# Mutations in a nanobody modelled against a bacterial lipoyl-binding domain

The starting design is a nanobody (VHH) that lays its three CDR loops and part of its framework against the target, a bacterial lipoyl-binding domain-containing protein. All structures and outcomes described here are computed, not measured.

Target sequence: MPSLGETVDEGKVVKWLKKVGDEIKEGDILCEVETDKTAAEIPSTVNGKLTEIIAQEGDTIPVGGKIATVE

Starting nanobody, numbered sequentially along the chain: QVQLVESGGGVVQAGGSLRLSCAASGSISGIIEMAWYRQAPGNVRRLVAAISSSGSDINYEDSVRGRFTISRDNAENTVSLQMNSLKPEDTAIYYCNVLEVSRRDFGLYYSWGQGTQVTVSS

This is the structural model for those sequences.
């Protein structure tokens, strides 16, 4: 049986905790996502302003997909 | 990206125990989920256990529930898999896996270790 190798998983955005325009500090939890494995929290890894939410609540995010922009 | 190094594999008799470790290095602040997968010869890679970065959500494949324990040591940036009551069907290459978020656009990306062999003799 051929192996597919990598998982082909997607994350689903469950809840946003921040809004466009918010000032964000490193470590702030931006949103909660659900994968096929766990419910996880997305932290900001930078300081800045949340300028765009690309994946809205209920959206499915493919691996490699953008979720948001912080500037 | 993170770099992942597995250790702790080996050969053990049925009924025995092994502890696998996976050390993460590099840009580790974006890790949101860590997992162990395994791949037996001729089969696809399958999930064994997963843990959220907070440690609050943990899931196991049914066949290992009650025998395997995944845990995370944040101080050492290590995820471990304690494997008890091992059976020959647990024989596989075990791979460490993390899901991480990129710094600016918060895209989700997987990183994989090279794998460590576990062989359970009957």

Binder Glu33 in CDR1 forms a salt bridge with target Lys37 and hydrogen bonds with target Thr35 and Thr38. The binder's Tyr37, Leu47, Ala50, Asn59 and Tyr110 also surround that lysine. CDR3 covers a second patch, where binder Phe106 rests against target Leu30, Ser44, Ala68 and Val70, and binder Asp105 and Leu108 make backbone hydrogen bonds to target Ile67 and Gly64, respectively. This design is the first lead.

## Trial 1

With E33I, S52E, Y109E and Y110F, the design scores far below the current lead. No reliable complex is predicted, so new contacts cannot be read. By inference, isoleucine cannot replace the polar bonds of binder Glu33, and phenylalanine lacks the hydroxyl that binder Tyr110 offered target Lys37.

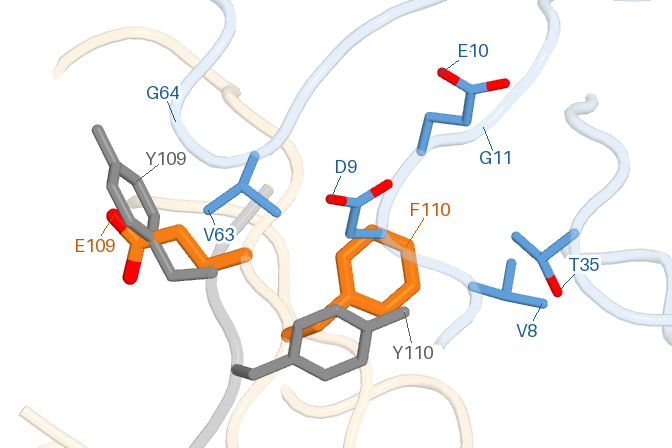
Y110F and Y109E near target Thr35, Val63 and Gly64, with old side chains gray, new ones orange and target residues blue. Only one of the repeated predictions is pictured each time, with dashes for its possible hydrogen bonds; some don't hold up in repeat predictions, and the text doesn't count them.

## Trial 2

S52I and D105F are predicted to diminish binding sharply. In CDR2, Ile52 leans on target Thr38, while Phe105 keeps the aspartate's contacts but gives up its negative charge beside target Lys66. Binder Glu33 loses hydrogen bonds to target Thr35 and the Thr38 backbone, perhaps because the isoleucine crowds that loop.

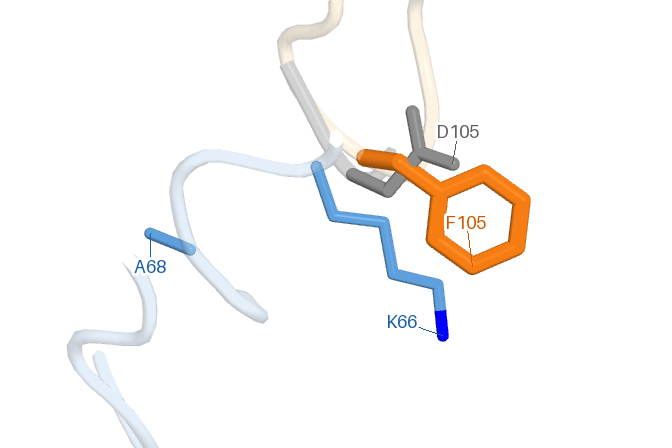
D105F beside target Lys66 and Ala68.

## Trial 3

The CDR3 mutations L99F and Y109K make the modelled interface deteriorate. Phe99 reaches target Thr35 more fully than leucine did, whereas Lys109 gives up the tyrosine's contact with target Gly64 and only grazes Val63. These small changes do not clearly explain the decline.

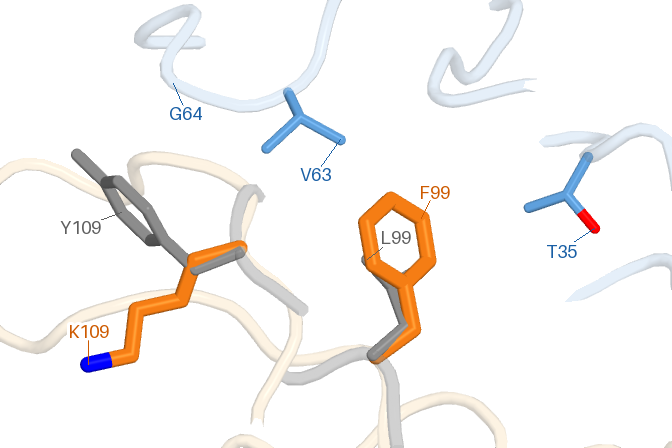
L99F and Y109K with target Thr35, Val63 and Gly64.

## Trial 4

S102T and R103K leave predicted binding about level, and the current lead is retained. Thr102 skims target Thr45 as the serine did, and Lys103 touches target Val46 in place of Thr45. Both CDR3 mutations conserve their chemistry, which may be why they are tolerated.

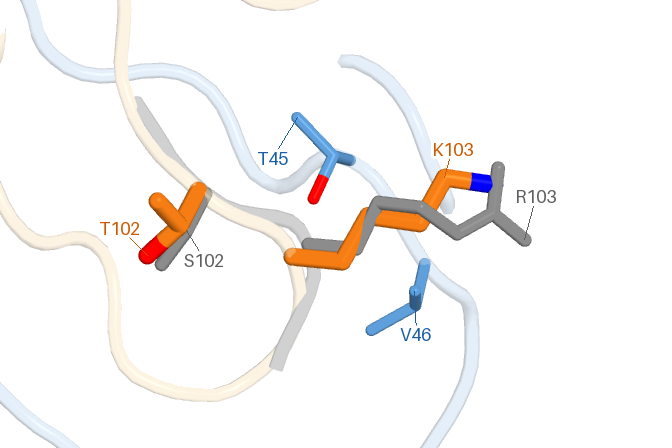
R103K and S102T near target Thr45 and Val46.

## Trial 5

The design carrying S29R and A50K falls far below the current lead. The prediction yields no dependable placement on the target. Binder Ala50 lay directly against target Lys37, so a lysine there plausibly brings both crowding and charge repulsion, although the CDR1 arginine may contribute.

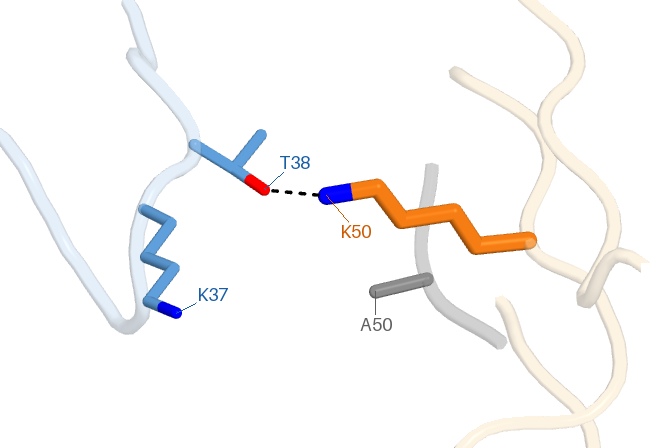
A50K with target Lys37 and Thr38.

## Trial 6

After N97H and Y109I, the design scores about the same, so neither is adopted. His97, at the base of CDR3, only brushes target Thr7 and Lys37, and Ile109 makes no consistent contact. Binder Tyr110 loses its hydrogen bond to target Lys37, which suggests that this bond is dispensable.

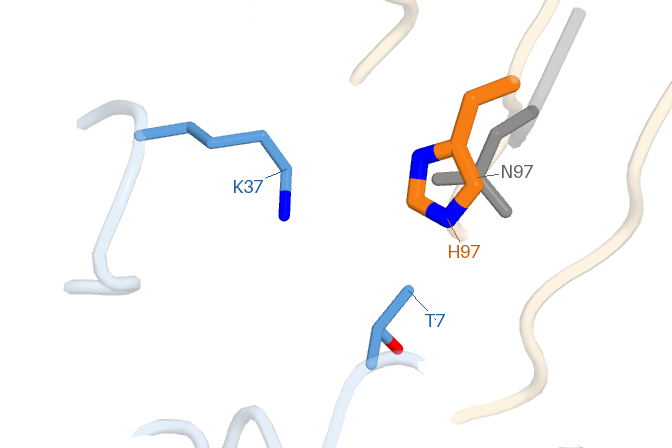
N97H near target Thr7 and Lys37.

## Trial 7

E33S and F106Y cause the modelled interface to deteriorate severely. Tyr106 keeps the phenylalanine's contacts and adds hydrogen bonds to target Ser44 and the Thr45 backbone. Ser33, however, is short and uncharged, and merely grazes target Thr38. Losing the glutamate's salt bridge and hydrogen bonds probably outweighs any gain in CDR3.

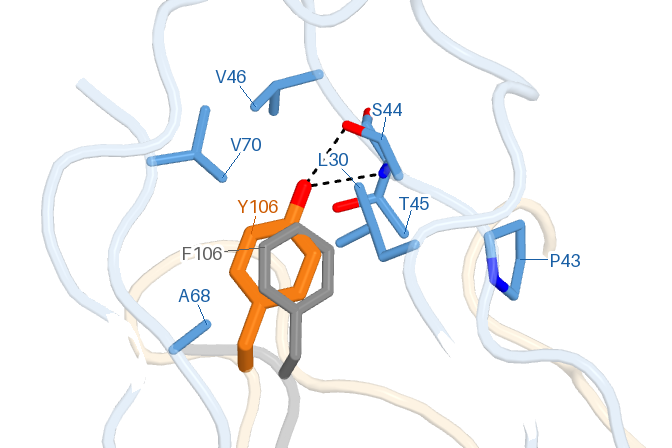
F106Y among target Leu30, Ser44, Thr45, Ala68 and Val70.

## Trial 8

D57S and G107T are predicted to boost binding, and both enter the current lead. In CDR2, Ser57 preserves the hydrogen bond to the target Ala39 backbone and now nestles against that residue as well as Thr38. In CDR3, Thr107 covers target Gly64 and Gly65, where glycine made little contact. Either closer fit could account for the gain.

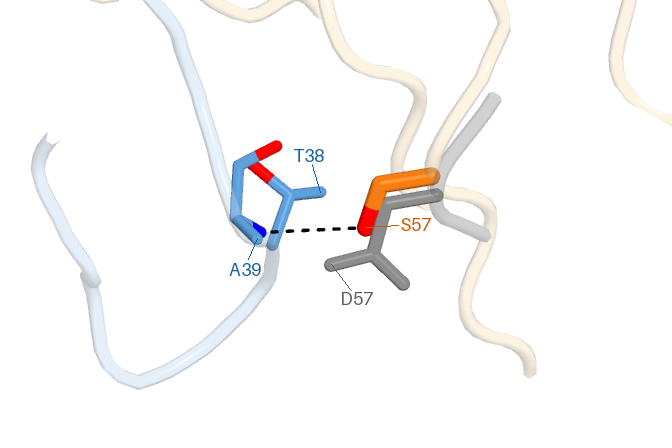
D57S beside target Thr38 and Ala39.

## Trial 9

Four CDR2 mutations, A50S, S52R, S54I and S57E, score far below the current lead. The nanobody settles in a different position, with Arg52 bonding to the target Ala39 backbone and Ile54 meeting target Pro43. Ser50 and Glu57 lose sustained contact, and binder Glu33 loses its salt bridge to target Lys37. The added bulk may displace CDR2.

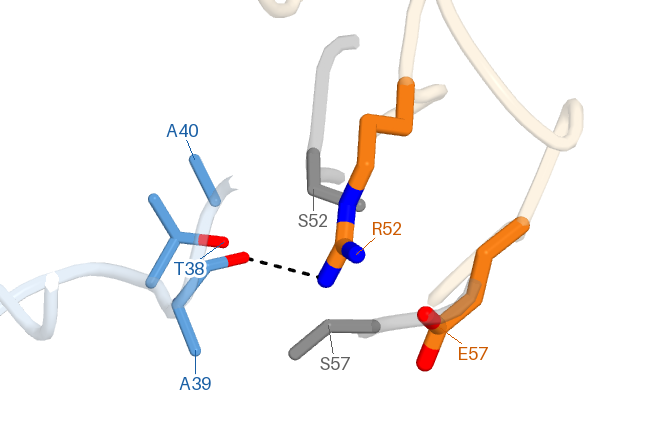
S52R and S57E with target Thr38, Ala39 and Ala40.

## Trial 10

Combining E33S with F106M diminishes predicted binding. Ser33 again forfeits the polar network around target Lys37. Met106 makes a backbone hydrogen bond to target Ile67 but lacks the ring's contacts with target Leu30, Ser44 and Val70. Both patches lose contacts, so either could be responsible.

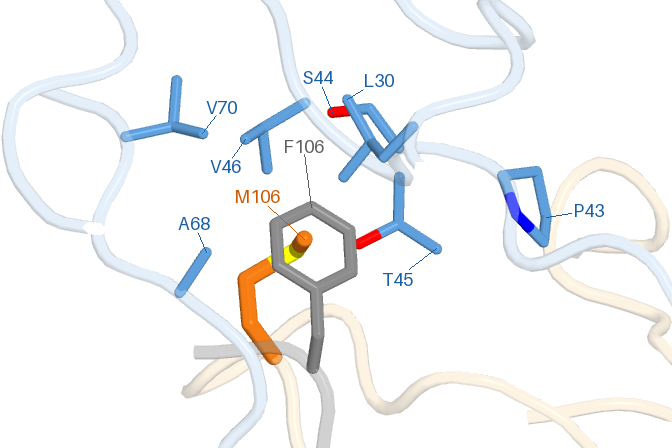
F106M near target Leu30, Ser44 and Val70.

## Trial 11

The modelled interface deteriorates with F106M and L108F. Phe108 extends the leucine's contacts to target Ile42 and adds a backbone bond to Gly65, but Met106 again lacks the phenylalanine's side-chain contacts. With binder Glu33 unmutated this time, suspicion falls on the flexible methionine, though it is not tested alone.

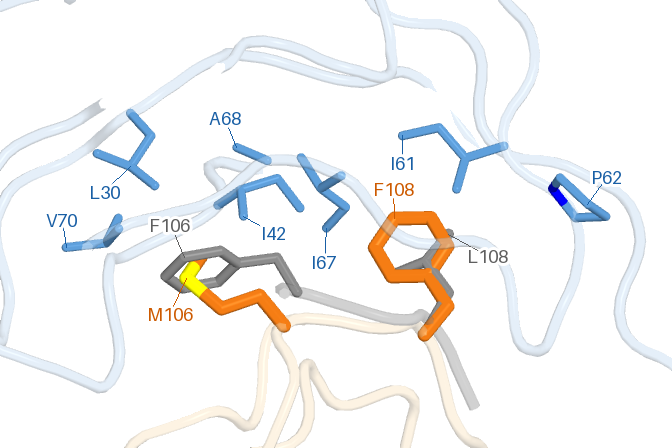
F106M and L108F with target Leu30, Ile42, Ile61, Ile67 and Val70.

## Trial 12

With R104G and F106L, the design scores above the current lead and replaces it. Leu106 fits against target Ala68 and Val70 and bonds to the Ile67 backbone. Gly104 gives up the arginine's backbone bond to target Val70, while binder Ser29 gains a hydrogen bond to target Glu26. Glycine's flexibility may help seat the leucine, but their effects cannot be separated.

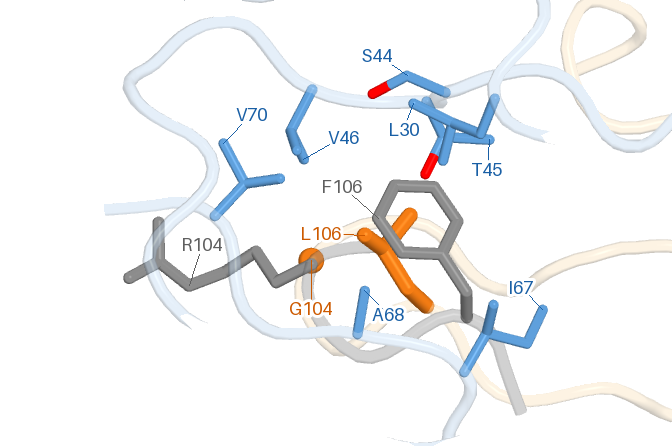
F106L and R104G near target Thr45, Ile67, Ala68 and Val70.

## Trial 13

A large loss of predicted binding follows S57Y and L106W. Trp106 spreads over target Leu30, Ser44 to Val46 and Ile67 to Val70, yet binder Ser102 loses its backbone bond to target Thr45. Tyr57 drops the serine's bond to the target Ala39 backbone. Broader contact evidently need not mean a better fit, and either ring may be too large.

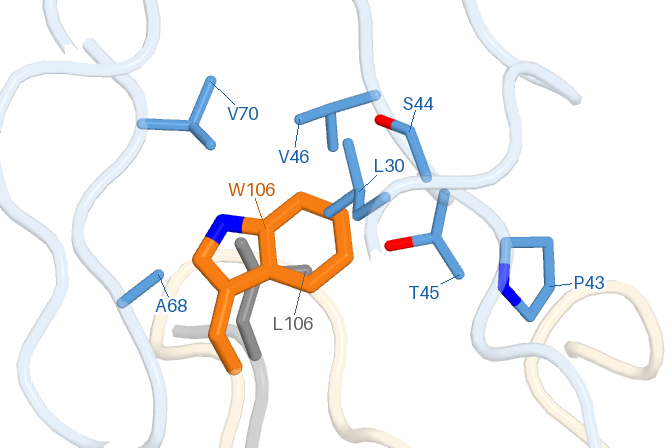
L106W among target Leu30, Ser44, Thr45, Val46, Ala68 and Val70.

## Trial 14

I31M and L99F put the design far below the current lead. Met31 in CDR1 has no lasting target contact. Phe99 presses against target Ile42 and Pro43, while binder Ile32 and Val101 lose their respective contacts with those residues. The ring may displace its neighbours, and it also accompanied a decline in trial 3.

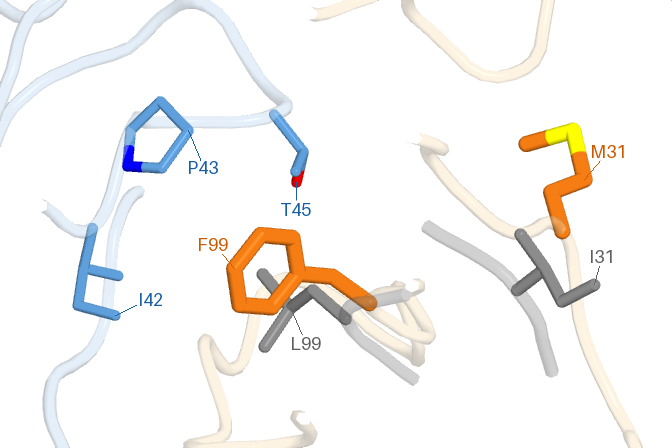
L99F and I31M near target Ile42, Pro43 and Thr45, with the old binder laid onto the new pose.

## Trial 15

Together, I32L, S57E, L108F and Y109W are predicted to diminish binding greatly. Phe108 reaches target Glu10 and Gly11, and Trp109 covers target Val63 and Gly64. However, Leu32 trades target Ile42 for Ala40 and Pro43, Glu57 fits less closely against target Ala39, and binder Ser29 releases target Glu26. No single cause stands out.

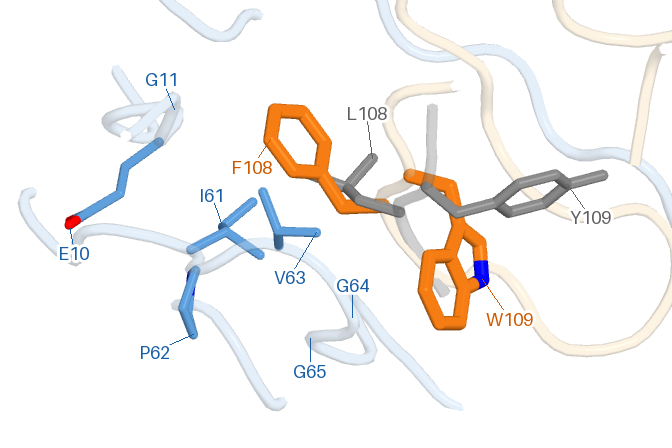
L108F and Y109W with target Glu10, Gly11, Ile61, Val63 and Gly64.

## Trial 16

The modelled interface improves with S52N, E100Y, T107V and Y110E, and all four are carried forward. Asn52 keeps the contact with target Ala40 and adds a hydrogen bond to the Ala39 backbone, plausibly through its longer amide side chain. Val107 lies against target Gly64 and Lys66. Glu110 retains target Val63 but loses the tyrosine's bond to Lys37, and position 100 makes no regular contact before or after. The gain belongs to the set.

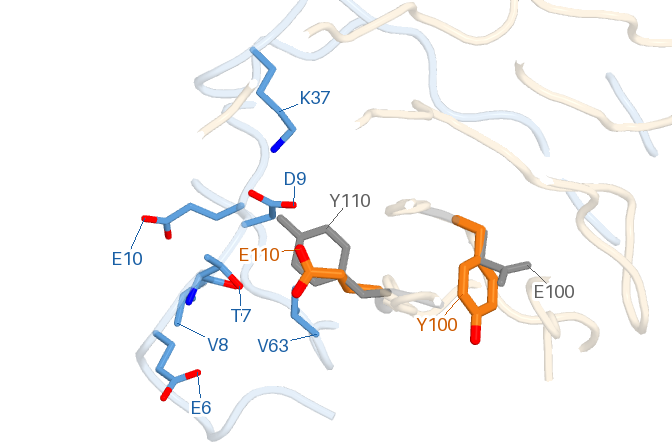
Y110E and E100Y with target Glu6 to Glu10, Lys37 and Val63.

## Trial 17

S57P and L106I score far below the current lead. Proline has neither a hydroxyl nor a backbone NH, and Pro57 loses the bond to target Ala39, while binder Asn52 slips off target Ala40. Ile106, branched nearer its backbone than leucine, gains target Leu30 but leaves Thr45, Val46 and Val70. Either disturbance could explain the drop.

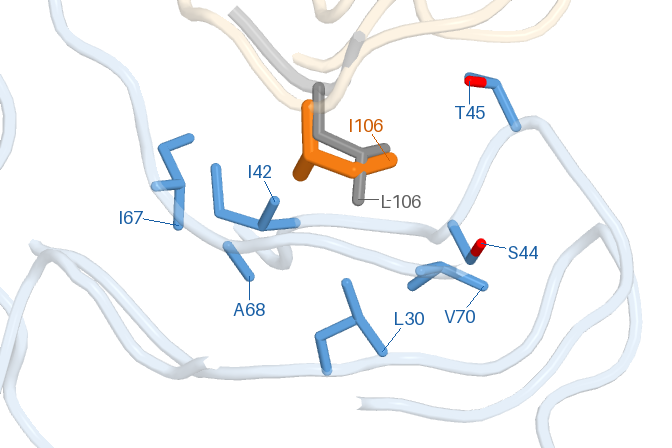
L106I among target Leu30, Ser44, Thr45, Ile67, Ala68 and Val70.

## Trial 18

Predicted binding falls steeply with S29D, A50W, S56K and Y109F. Asp29 replaces a hydrogen bond to target Glu26 with a nearby like charge. Trp50 contacts target Lys37 and Thr38, but binder Glu33 loses its hydrogen bonds to that threonine, probably through crowding. Lys56 and Phe109 make little or no contact.

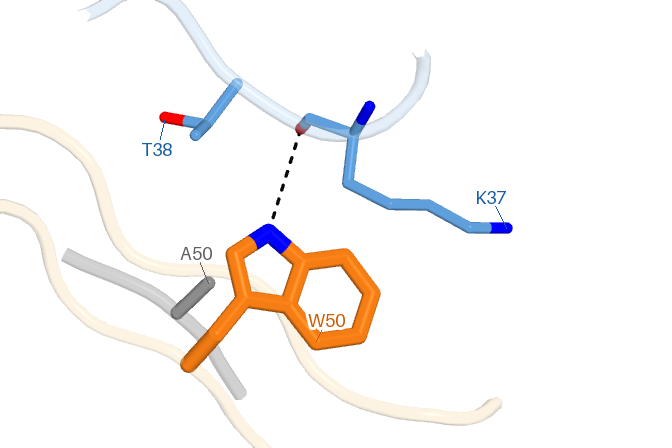
A50W against target Lys37 and Thr38.

## Trial 19

N52S and E110F make the modelled interface deteriorate. Ser52 still touches target Ala40 but loses the asparagine's bond to the Ala39 backbone, supporting a role for that bond. Phe110 meets target Val63 as glutamate did, though the loss of negative charge near target Lys37 might also matter.

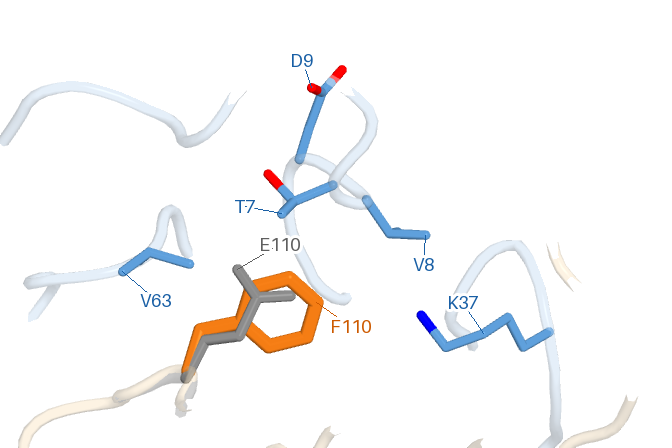
E110F near target Lys37 and Val63.

## The final design

The best design comes from trial 16. It has a confidently predicted interface and scores far above the start, from which it differs by S52N, D57S, E100Y, R104G, F106L, G107V and Y110E.

Final sequence: QVQLVESGGGVVQAGGSLRLSCAASGSISGIIEMAWYRQAPGNVRRLVAAINSSGSSINYEDSVRGRFTISRDNAENTVSLQMNSLKPEDTAIYYCNVLYVSRGDLVLYESWGQGTQVTVSS

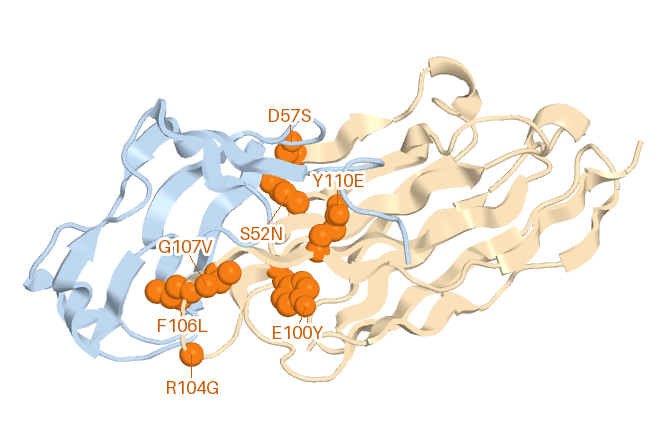
The whole final complex, with the target pale blue, the binder pale orange and side chains that differ from the start as orange spheres.

## What the predictions favor

Because mutations always came in groups, these preferences are inferences. Around target Thr35, Lys37 and Thr38, the predictions favor glutamate at binder position 33 and a small, nonpolar alanine at 50. Every design replacing either scores lower. The exposed backbone of target Ala39 is best served by compact hydrogen-bond donors, namely binder Asn52 and Ser57.

On the second patch, the predictions favor leucine at binder position 106 against target Ala68 and Val70, accompanied by Gly104. A small branched residue suits position 107, and backbone bonds from binder Leu106 and Leu108 hold CDR3 along target Gly64, Gly65 and Ile67. At the edge, binder Ser29 and Arg103 complement target Glu26.

The changes to avoid are like charges facing target Lys37 or Glu26, bulky residues in CDR2, phenylalanine at binder position 99 and probably methionine at 106. Added contact area does not appear to compensate for disturbing the polar network around target Lys37.